Interviewer: The target is a thermonuclease family protein from Desulfovibrionaceae: MDAVVMRIVDGDTIIVDIPDLPPVIGKNIGIRISGCDTPELHDKRPEMRTLAIQAKHFVTTLLQGRKIRLKNIKRGKYFRLIADVEVGESSLSTLLIDKGFARPYSGGKRNW

The starting antibody Fv, numbered sequentially along its heavy (HC) and light (LC) chains, is: VH: QVQLKQSDAELVKPGASVKISCKASGYIFAYYAMHWVKQKPEQGLDWIGYILPVYGETKYNEKFKDKVTLTADKSSSTASMHLNSLTSEDSAVYFCKRVLGYVDYWGQGTTLTVSS VL: DILMTQSHKFMSTSVGDRVSITCKASQDVRYLLAWYQQKPGRSPKVLIYSASNRHTGVPDRFTGSGSGTDFTLTISNVQSEDLTDYFCQQDVSTNLTFGVGTKLELK

Backbone model:
Amino acid sequence: MDAVVMRIVDGDTIIVDIPDLPPVIGKNIGIRISGCDTPELHDKRPEMRTLAIQAKHFVTTLLQGRKIRLKNIKRGKYFRLIADVEVGESSLSTLLIDKGFARPYSGGKRNW
Amino acid sequence: QVQLKQSDAELVKPGASVKISCKASGYIFAYYAMHWVKQKPEQGLDWIGYILPVYGETKYNEKFKDKVTLTADKSSSTASMHLNSLTSEDSAVYFCKRVLGYVDYWGQGTTLTVSS
Amino acid sequence: DILMTQSHKFMSTSVGDRVSITCKASQDVRYLLAWYQQKPGRSPKVLIYSASNRHTGVPDRFTGSGSGTDFTLTISNVQSEDLTDYFCQQDVSTNLTFGVGTKLELK
């Protein structure tokens, strides 16, 4: 499913428009990146806040204002979707994990 | 503090195999990719590949895929690089590196000398 | 693979001078480029990340600029400890690629 990135909330959450959907459900949709977890922007630990800011910056630099492809889309909470984002031959979650912006995550307790 | 301690320098004969190790401390080893980089004297850096220990996932530079095998032992927090069928072209300093966002941490390097 | 090209393998300079080292990527890497310094017998150290951001503790005389495919590391008021090797790395993909390096040497 194709989407246009409108803004980056943090390293693992983006806001998109999905043109192929009716506007009431296709505009300003939150996407949680599947399979990874980035630190919180408001983490009390300075080094974790820095990493969270860097993760957001990396995703912004890579995706902001660009057309992307969503895969393996699942329903999340609060009208969010959970999806994989394609980046070249890889996924955004793979890039984030491999570059140390995120840890692997498939649900359950977050461990930062 | 993050530390990557590599195994000692190796002097080996052509045709042999060698294992270079990288012991990590100061972070959760399983969750971060370990990269390997080759540097010959007076030359640039060649990326060899990485391993993500939590999944055992590896990726190799095509140039090294038949030369190198990467492994990780989560219980000892040790990444290892196995080089086979050594030639003089494999003589180099080999680094492990761990990336944390825009910043990385490097091992001290392991000098491999392949000499007849 | 994204090829990183540094056009000058060697550059001569003097203490107090301003020098610029260039790096070209074979395709658009946006701002996702790092500059490294490496002293003899030492591991590389990151100076600049994301094209223009100085890493903690890096002196103000080091300035990164550029985007897309063309990048520059500028060293103002060169010091004797700066006479060493510099190379770029793209940060877009997991397949890391490096420039071959530029050695600054005393004129």

Designer: All structures and binding outcomes here are computed predictions, not laboratory measurements.

Interviewer: What comes of changing HC isoleucine 28 to aspartate, leucine 52 to phenylalanine and tyrosine 102 to isoleucine, plus LC serine 93 to lysine?

Designer: HC Ile28 grazes target Arg103, HC Leu52 contacts Ile97, and LC Ser93's backbone hydrogen-bonds to Lys99. HC Tyr102 lies against target Gln54, His57, Phe58 and Phe101, hydrogen-bonding to the first three. The design is predicted to bind far worse. No reliable pose emerges, so the cause is unclear.

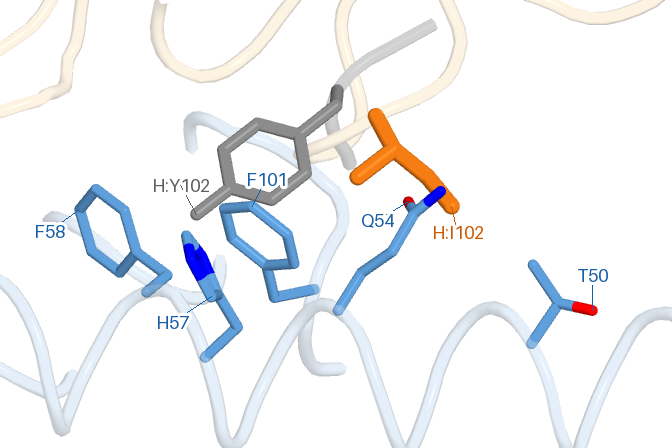
HC tyrosine 102 to isoleucine, overlaid on the parent pose near target Gln54, His57, Phe58 and Phe101, with the old side chain gray, the new orange and the target blue. Each close-up shows one of several predicted models, with close polar atoms joined by dashes; the description keeps to bonds found in a majority of the models.

Interviewer: And HC tyrosine 55 to lysine, valine 99 to isoleucine and tyrosine 102 to glycine, with LC tyrosine 31 to threonine?

Designer: Besides HC Tyr102's contacts, HC Tyr55 touches target Pro104, HC Val99 meets Lys99, and LC Tyr31 meets Thr61. The modelled interaction holds level, and the parent sequence stays. HC Lys55 and Ile99 keep those partners, while HC Gly102 and LC Thr31 hardly reach the target. HC Tyr102's ring appears dispensable, though other substitutions may compensate.

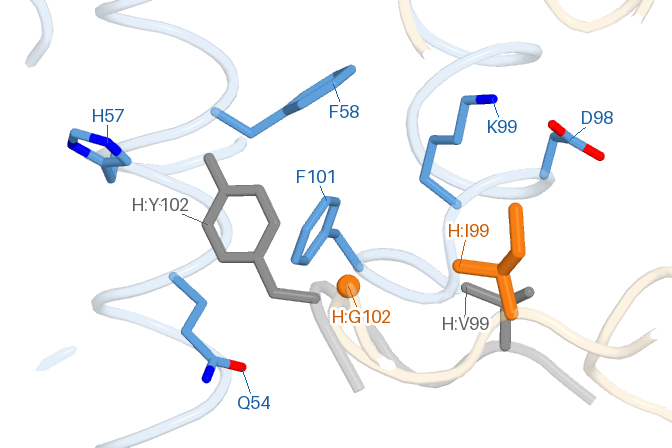
HC tyrosine 102 to glycine and valine 99 to isoleucine, near target Phe58, Lys99 and Phe101.

Interviewer: What about HC tyrosine 50 to phenylalanine, with LC tyrosine 31 to phenylalanine, serine 93 to tyrosine and leucine 96 to tyrosine?

Designer: HC Tyr50 hydrogen-bonds to target Asp98. LC Tyr31 touches Thr61, LC Ser93 bonds to Lys99, and LC Leu96 skims that lysine. In silico, the design ties with the parent sequence and is dropped. Both phenylalanines keep their packing, but the hydrogen bonds from HC 50 and LC 93 disappear. LC Tyr96 gains one to target Asp98, perhaps offsetting them.

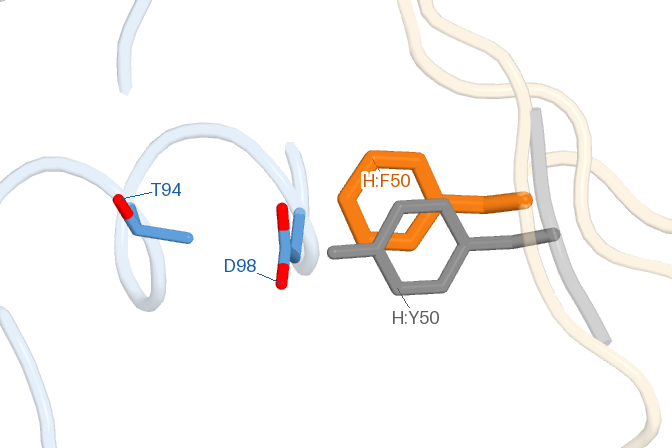
HC tyrosine 50 to phenylalanine, beside target Thr94 and Asp98.

Interviewer: How does HC tyrosine 55 to aspartate fare alone?

Designer: That CDR-H2 ring rests on target Pro104. The modelled interaction gets weaker. Aspartate makes no lasting contact, and HC Tyr32 stops packing against target Arg103. It is probably too short and polar to cover the proline, which lysine still reaches.

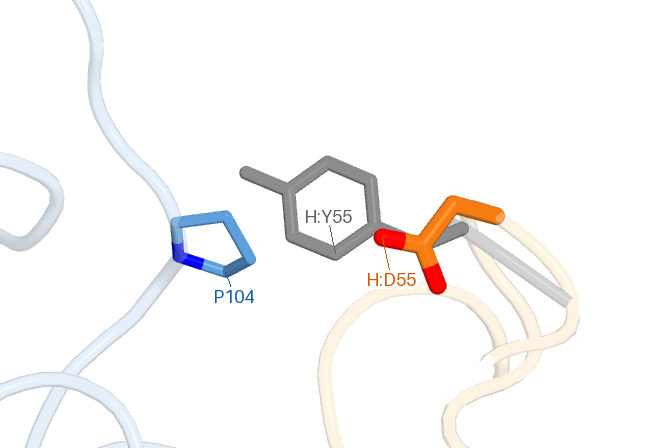
HC tyrosine 55 to aspartate, with target Pro104.

Interviewer: And HC valine 99 to isoleucine by itself?

Designer: This CDR-H3 valine sits against target Lys99. The design outperforms in silico and becomes the parent sequence. Isoleucine keeps that contact, while HC Leu52 gains target Pro104 and LC Thr94 hydrogen-bonds to Asp98. The extra carbon may seat the antibody more snugly.

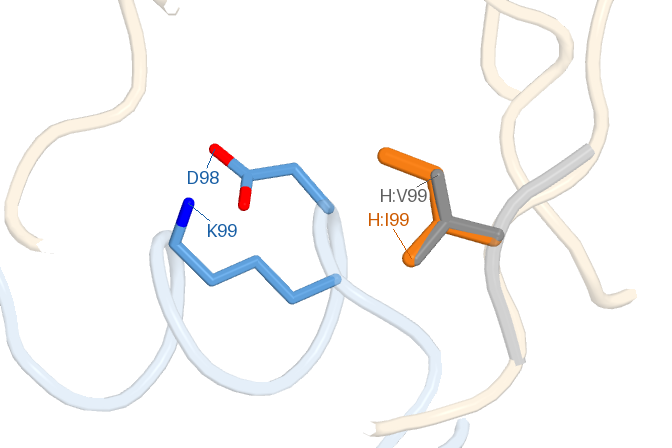
HC valine 99 to isoleucine, near target Asp98 and Lys99.

Interviewer: Take HC leucine 52 to valine, leucine 100 to isoleucine and tyrosine 102 to aspartate, plus LC serine 50 to threonine.

Designer: HC Leu52 covers target Ile97 and Pro104, HC Leu100 touches Leu51, HC Tyr102 has its original contacts, and LC Ser50 brushes His57. The modelled interface deteriorates sharply, leaving no trustworthy pose. Placing a charge beside the target's phenylalanines could be costly, but no substitution is isolated.

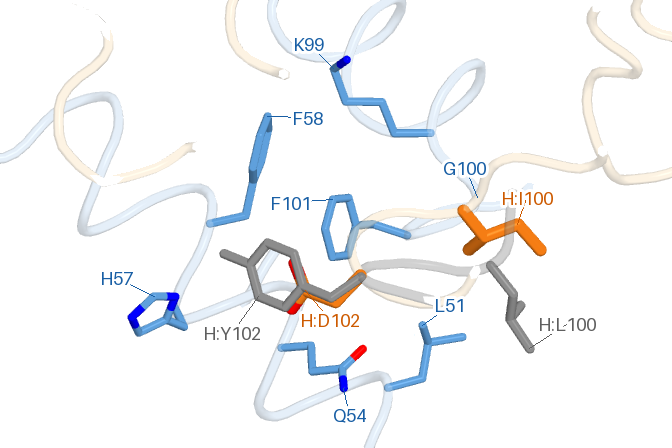
HC tyrosine 102 to aspartate and leucine 100 to isoleucine, overlaid on the parent pose near target Leu51, Phe58 and Phe101.

Interviewer: What does HC glycine 101 to arginine do?

Designer: The glycine forms a backbone-to-backbone hydrogen bond with target Lys99. Predicted binding is much worse. Arginine keeps the bond and reaches target Leu51 and Phe101, but HC His35 and Tyr50 lose contacts with Asp98, and HC Tyr32 with Arg103. Its bulk or charge probably unsettles the surrounding fit.

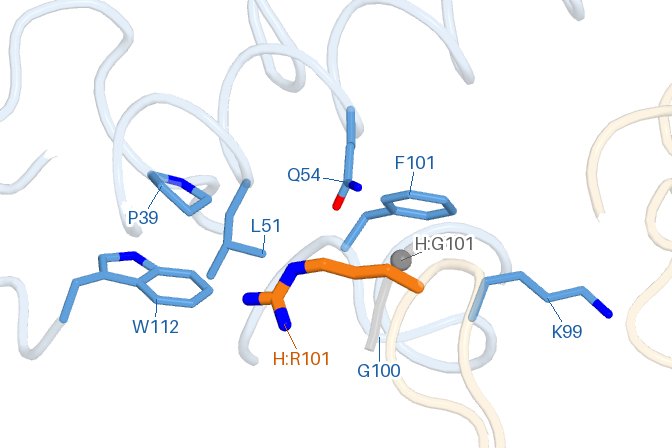
HC glycine 101 to arginine, among target Leu51, Lys99 and Phe101.

Interviewer: And HC glycine 101 to alanine, with LC tyrosine 31 to threonine?

Designer: The glycine offers that same backbone bond, and the tyrosine leans on target Thr61. The modelled interaction gets stronger, so both substitutions enter the parent sequence. HC Ala101 preserves the bond and adds packing against target Phe101, while LC Thr31 only grazes Thr61. A methyl group plausibly fits where arginine is too large, though the pair shares the credit.

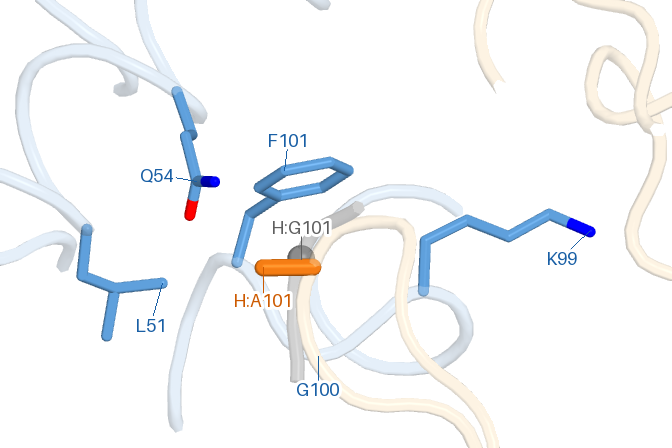
HC glycine 101 to alanine, near target Lys99 and Phe101.

Interviewer: Consider HC tyrosine 31 to asparagine, alanine 33 to isoleucine, tyrosine 55 to arginine and leucine 100 to asparagine.

Designer: HC Tyr31 contacts target Arg103 and Pro104, and HC Tyr55 also touches Pro104. HC Ala33 barely reaches Asp98, while HC Leu100 now just skims Lys99 and Gly100. The design is predicted to bind better, and all four join the parent sequence. HC Ile33 packs against target Asp98. HC Arg55 covers Pro104 and hydrogen-bonds to Gly35's backbone. HC Asn31 retains Pro104, and HC Asn100 remains peripheral. The added reach at 33 and 55 may outweigh HC Tyr102's lost packing on target Gln54 and Phe58.

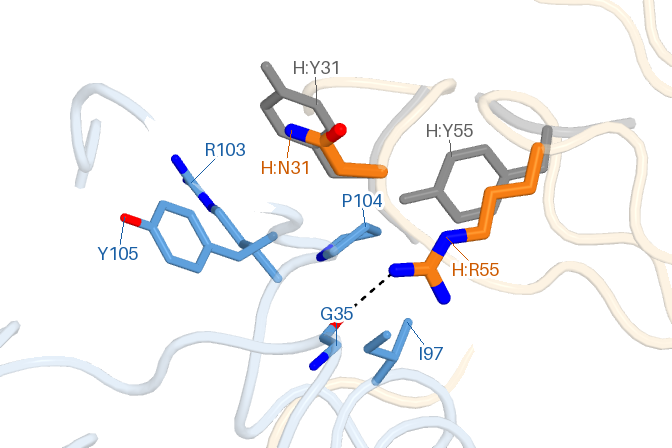
HC tyrosine 31 to asparagine and tyrosine 55 to arginine, near target Gly35, Arg103 and Pro104.

Interviewer: What about HC isoleucine 28 to threonine and alanine 30 to threonine?

Designer: The isoleucine brushes target Arg103, and the alanine has no steady partner. Predicted binding hardly moves, so neither is kept. Neither threonine engages the target, suggesting these positions lie outside the working interface.

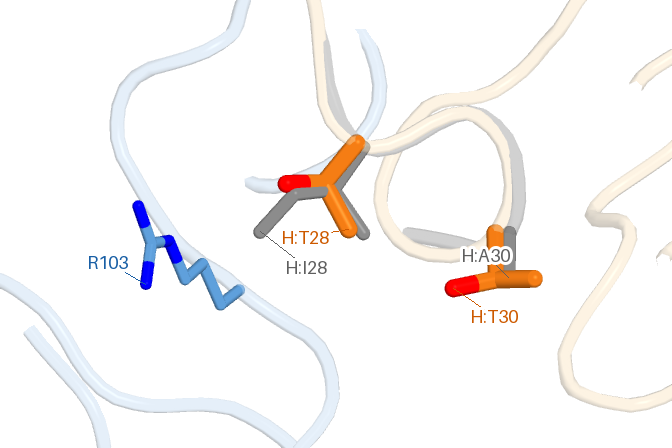
HC isoleucine 28 to threonine and alanine 30 to threonine, with target Arg103.

Interviewer: And HC asparagine 100 to histidine?

Designer: The asparagine lightly touches target Lys99 and Gly100. The design performs about equally in silico, and the parent sequence stands. Histidine hydrogen-bonds to target Gly100's backbone, but that may merely replace a bond to water.

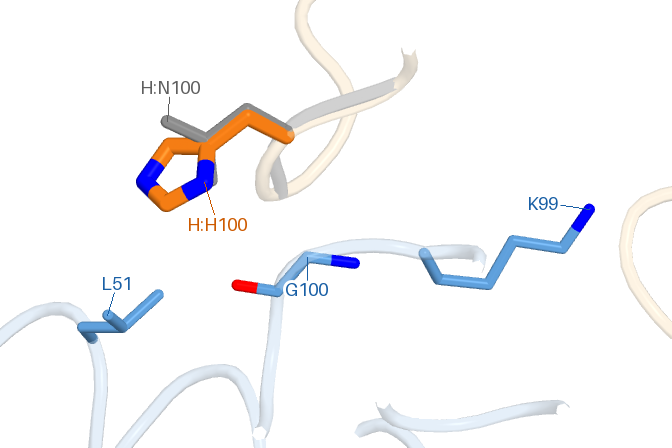
HC asparagine 100 to histidine, near target Leu51, Lys99 and Gly100.

Interviewer: How about HC leucine 52 to valine with LC aspartate 91 to glycine?

Designer: The leucine rests on target Pro104, and the aspartate forms a salt bridge with Lys99. The modelled interaction gets far weaker. Valine loses contact, and glycine offers Lys99 only a backbone hydrogen bond. Either the missing charge pair or the lost packing could be responsible.

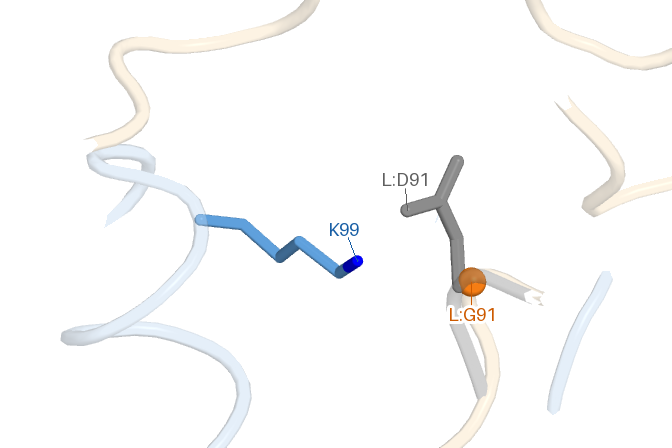
LC aspartate 91 to glycine, with target Lys99.

Interviewer: Take HC tyrosine 32 to aspartate, with LC arginine 30 to serine, valine 92 to tryptophan and leucine 96 to tyrosine.

Designer: HC Tyr32 hydrogen-bonds to target Arg103. LC Arg30 lies along Thr61, Leu62 and the like-charged Arg66, bonding to Leu62's backbone. LC Val92 touches Leu62, and LC Leu96 grazes Lys99. The design underperforms badly in silico. HC Asp32 loses contact and LC Ser30 nearly does. Those losses probably outweigh LC Trp92 reaching target Arg66 and LC Tyr96 bonding to Asp98.

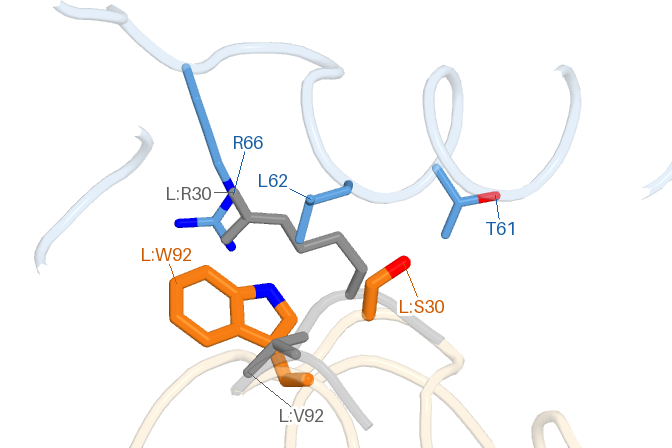
LC arginine 30 to serine and valine 92 to tryptophan, near target Thr61, Leu62 and Arg66.

Interviewer: What happens with HC arginine 55 to tyrosine and asparagine 100 to threonine?

Designer: The arginine engages target Gly35 and Pro104, while the asparagine skims Lys99 and Gly100. The design is predicted to bind worse. Tyrosine keeps Pro104 but loses the Gly35 bond, and threonine bonds to Gly100's backbone. Since histidine at HC 100 makes little difference, losing arginine is the likelier cause.

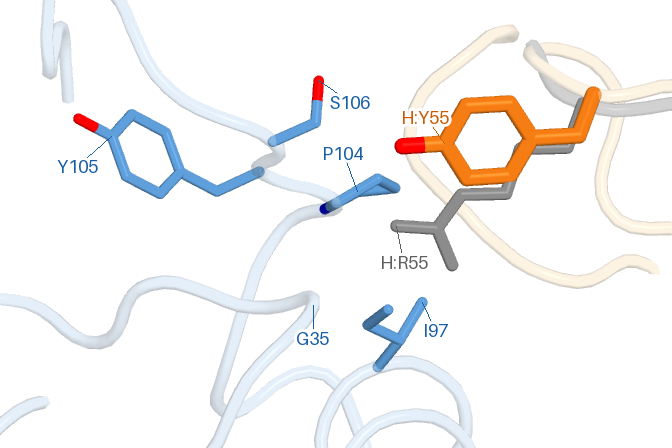
HC arginine 55 to tyrosine, near target Gly35 and Pro104.

Interviewer: And HC isoleucine 33 to tryptophan, with LC serine 93 to asparagine?

Designer: The isoleucine presses on target Asp98, and the serine's backbone bonds to Lys99. The modelled interface deteriorates greatly. Asparagine keeps that bond and tryptophan spreads over target Thr94, Ile97 and Asp98, but HC Tyr32 loses its Arg103 bond and LC Val92 leaves Leu62. The large ring may shift the whole fit.

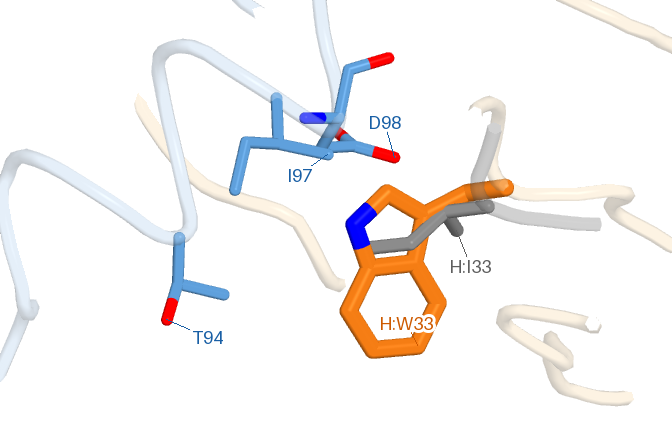
HC isoleucine 33 to tryptophan, against target Thr94, Ile97 and Asp98.

Interviewer: Which design comes out best overall?

Designer: The one carrying HC Asn31, Ile33, Arg55, Ile99, Asn100 and Ala101, plus LC Thr31. It has a confidently modelled interface and is predicted to bind far better than the start: VH: QVQLKQSDAELVKPGASVKISCKASGYIFANYIMHWVKQKPEQGLDWIGYILPVRGETKYNEKFKDKVTLTADKSSSTASMHLNSLTSEDSAVYFCKRINAYVDYWGQGTTLTVSS VL: DILMTQSHKFMSTSVGDRVSITCKASQDVRTLLAWYQQKPGRSPKVLIYSASNRHTGVPDRFTGSGSGTDFTLTISNVQSEDLTDYFCQQDVSTNLTFGVGTKLELK

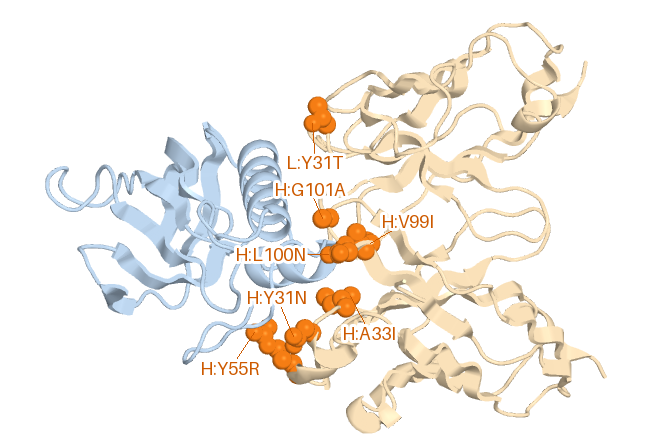
The final complex, with the target pale blue, the binder pale orange and side chains differing from the start as orange spheres.

Interviewer: What does this target want from a binder?

Designer: The predictions favor surrounding the helix bearing target Asp98 and Lys99. The lysine takes aliphatic packing from HC Ile99, an acidic partner in LC Asp91, and backbone bonds from HC Ala101 and LC Ser93. The aspartate takes a hydrogen bond from HC His35 and mid-sized packing from HC Ile33.

On one flank, they favor HC Leu52 and a long HC Arg55 over target Pro104, with HC Tyr32 bonding to Arg103. On the other, LC Arg30 and Val92 cover target Leu62. Several of these preferences rest on combined substitutions.

The clearest things to avoid are aspartate at HC 55 and arginine at HC 101. Tryptophan at HC 33 and replacing HC Leu52 or LC Asp91 are also suspect. Extra contacts alone bring no predicted benefit when established ones are lost in exchange.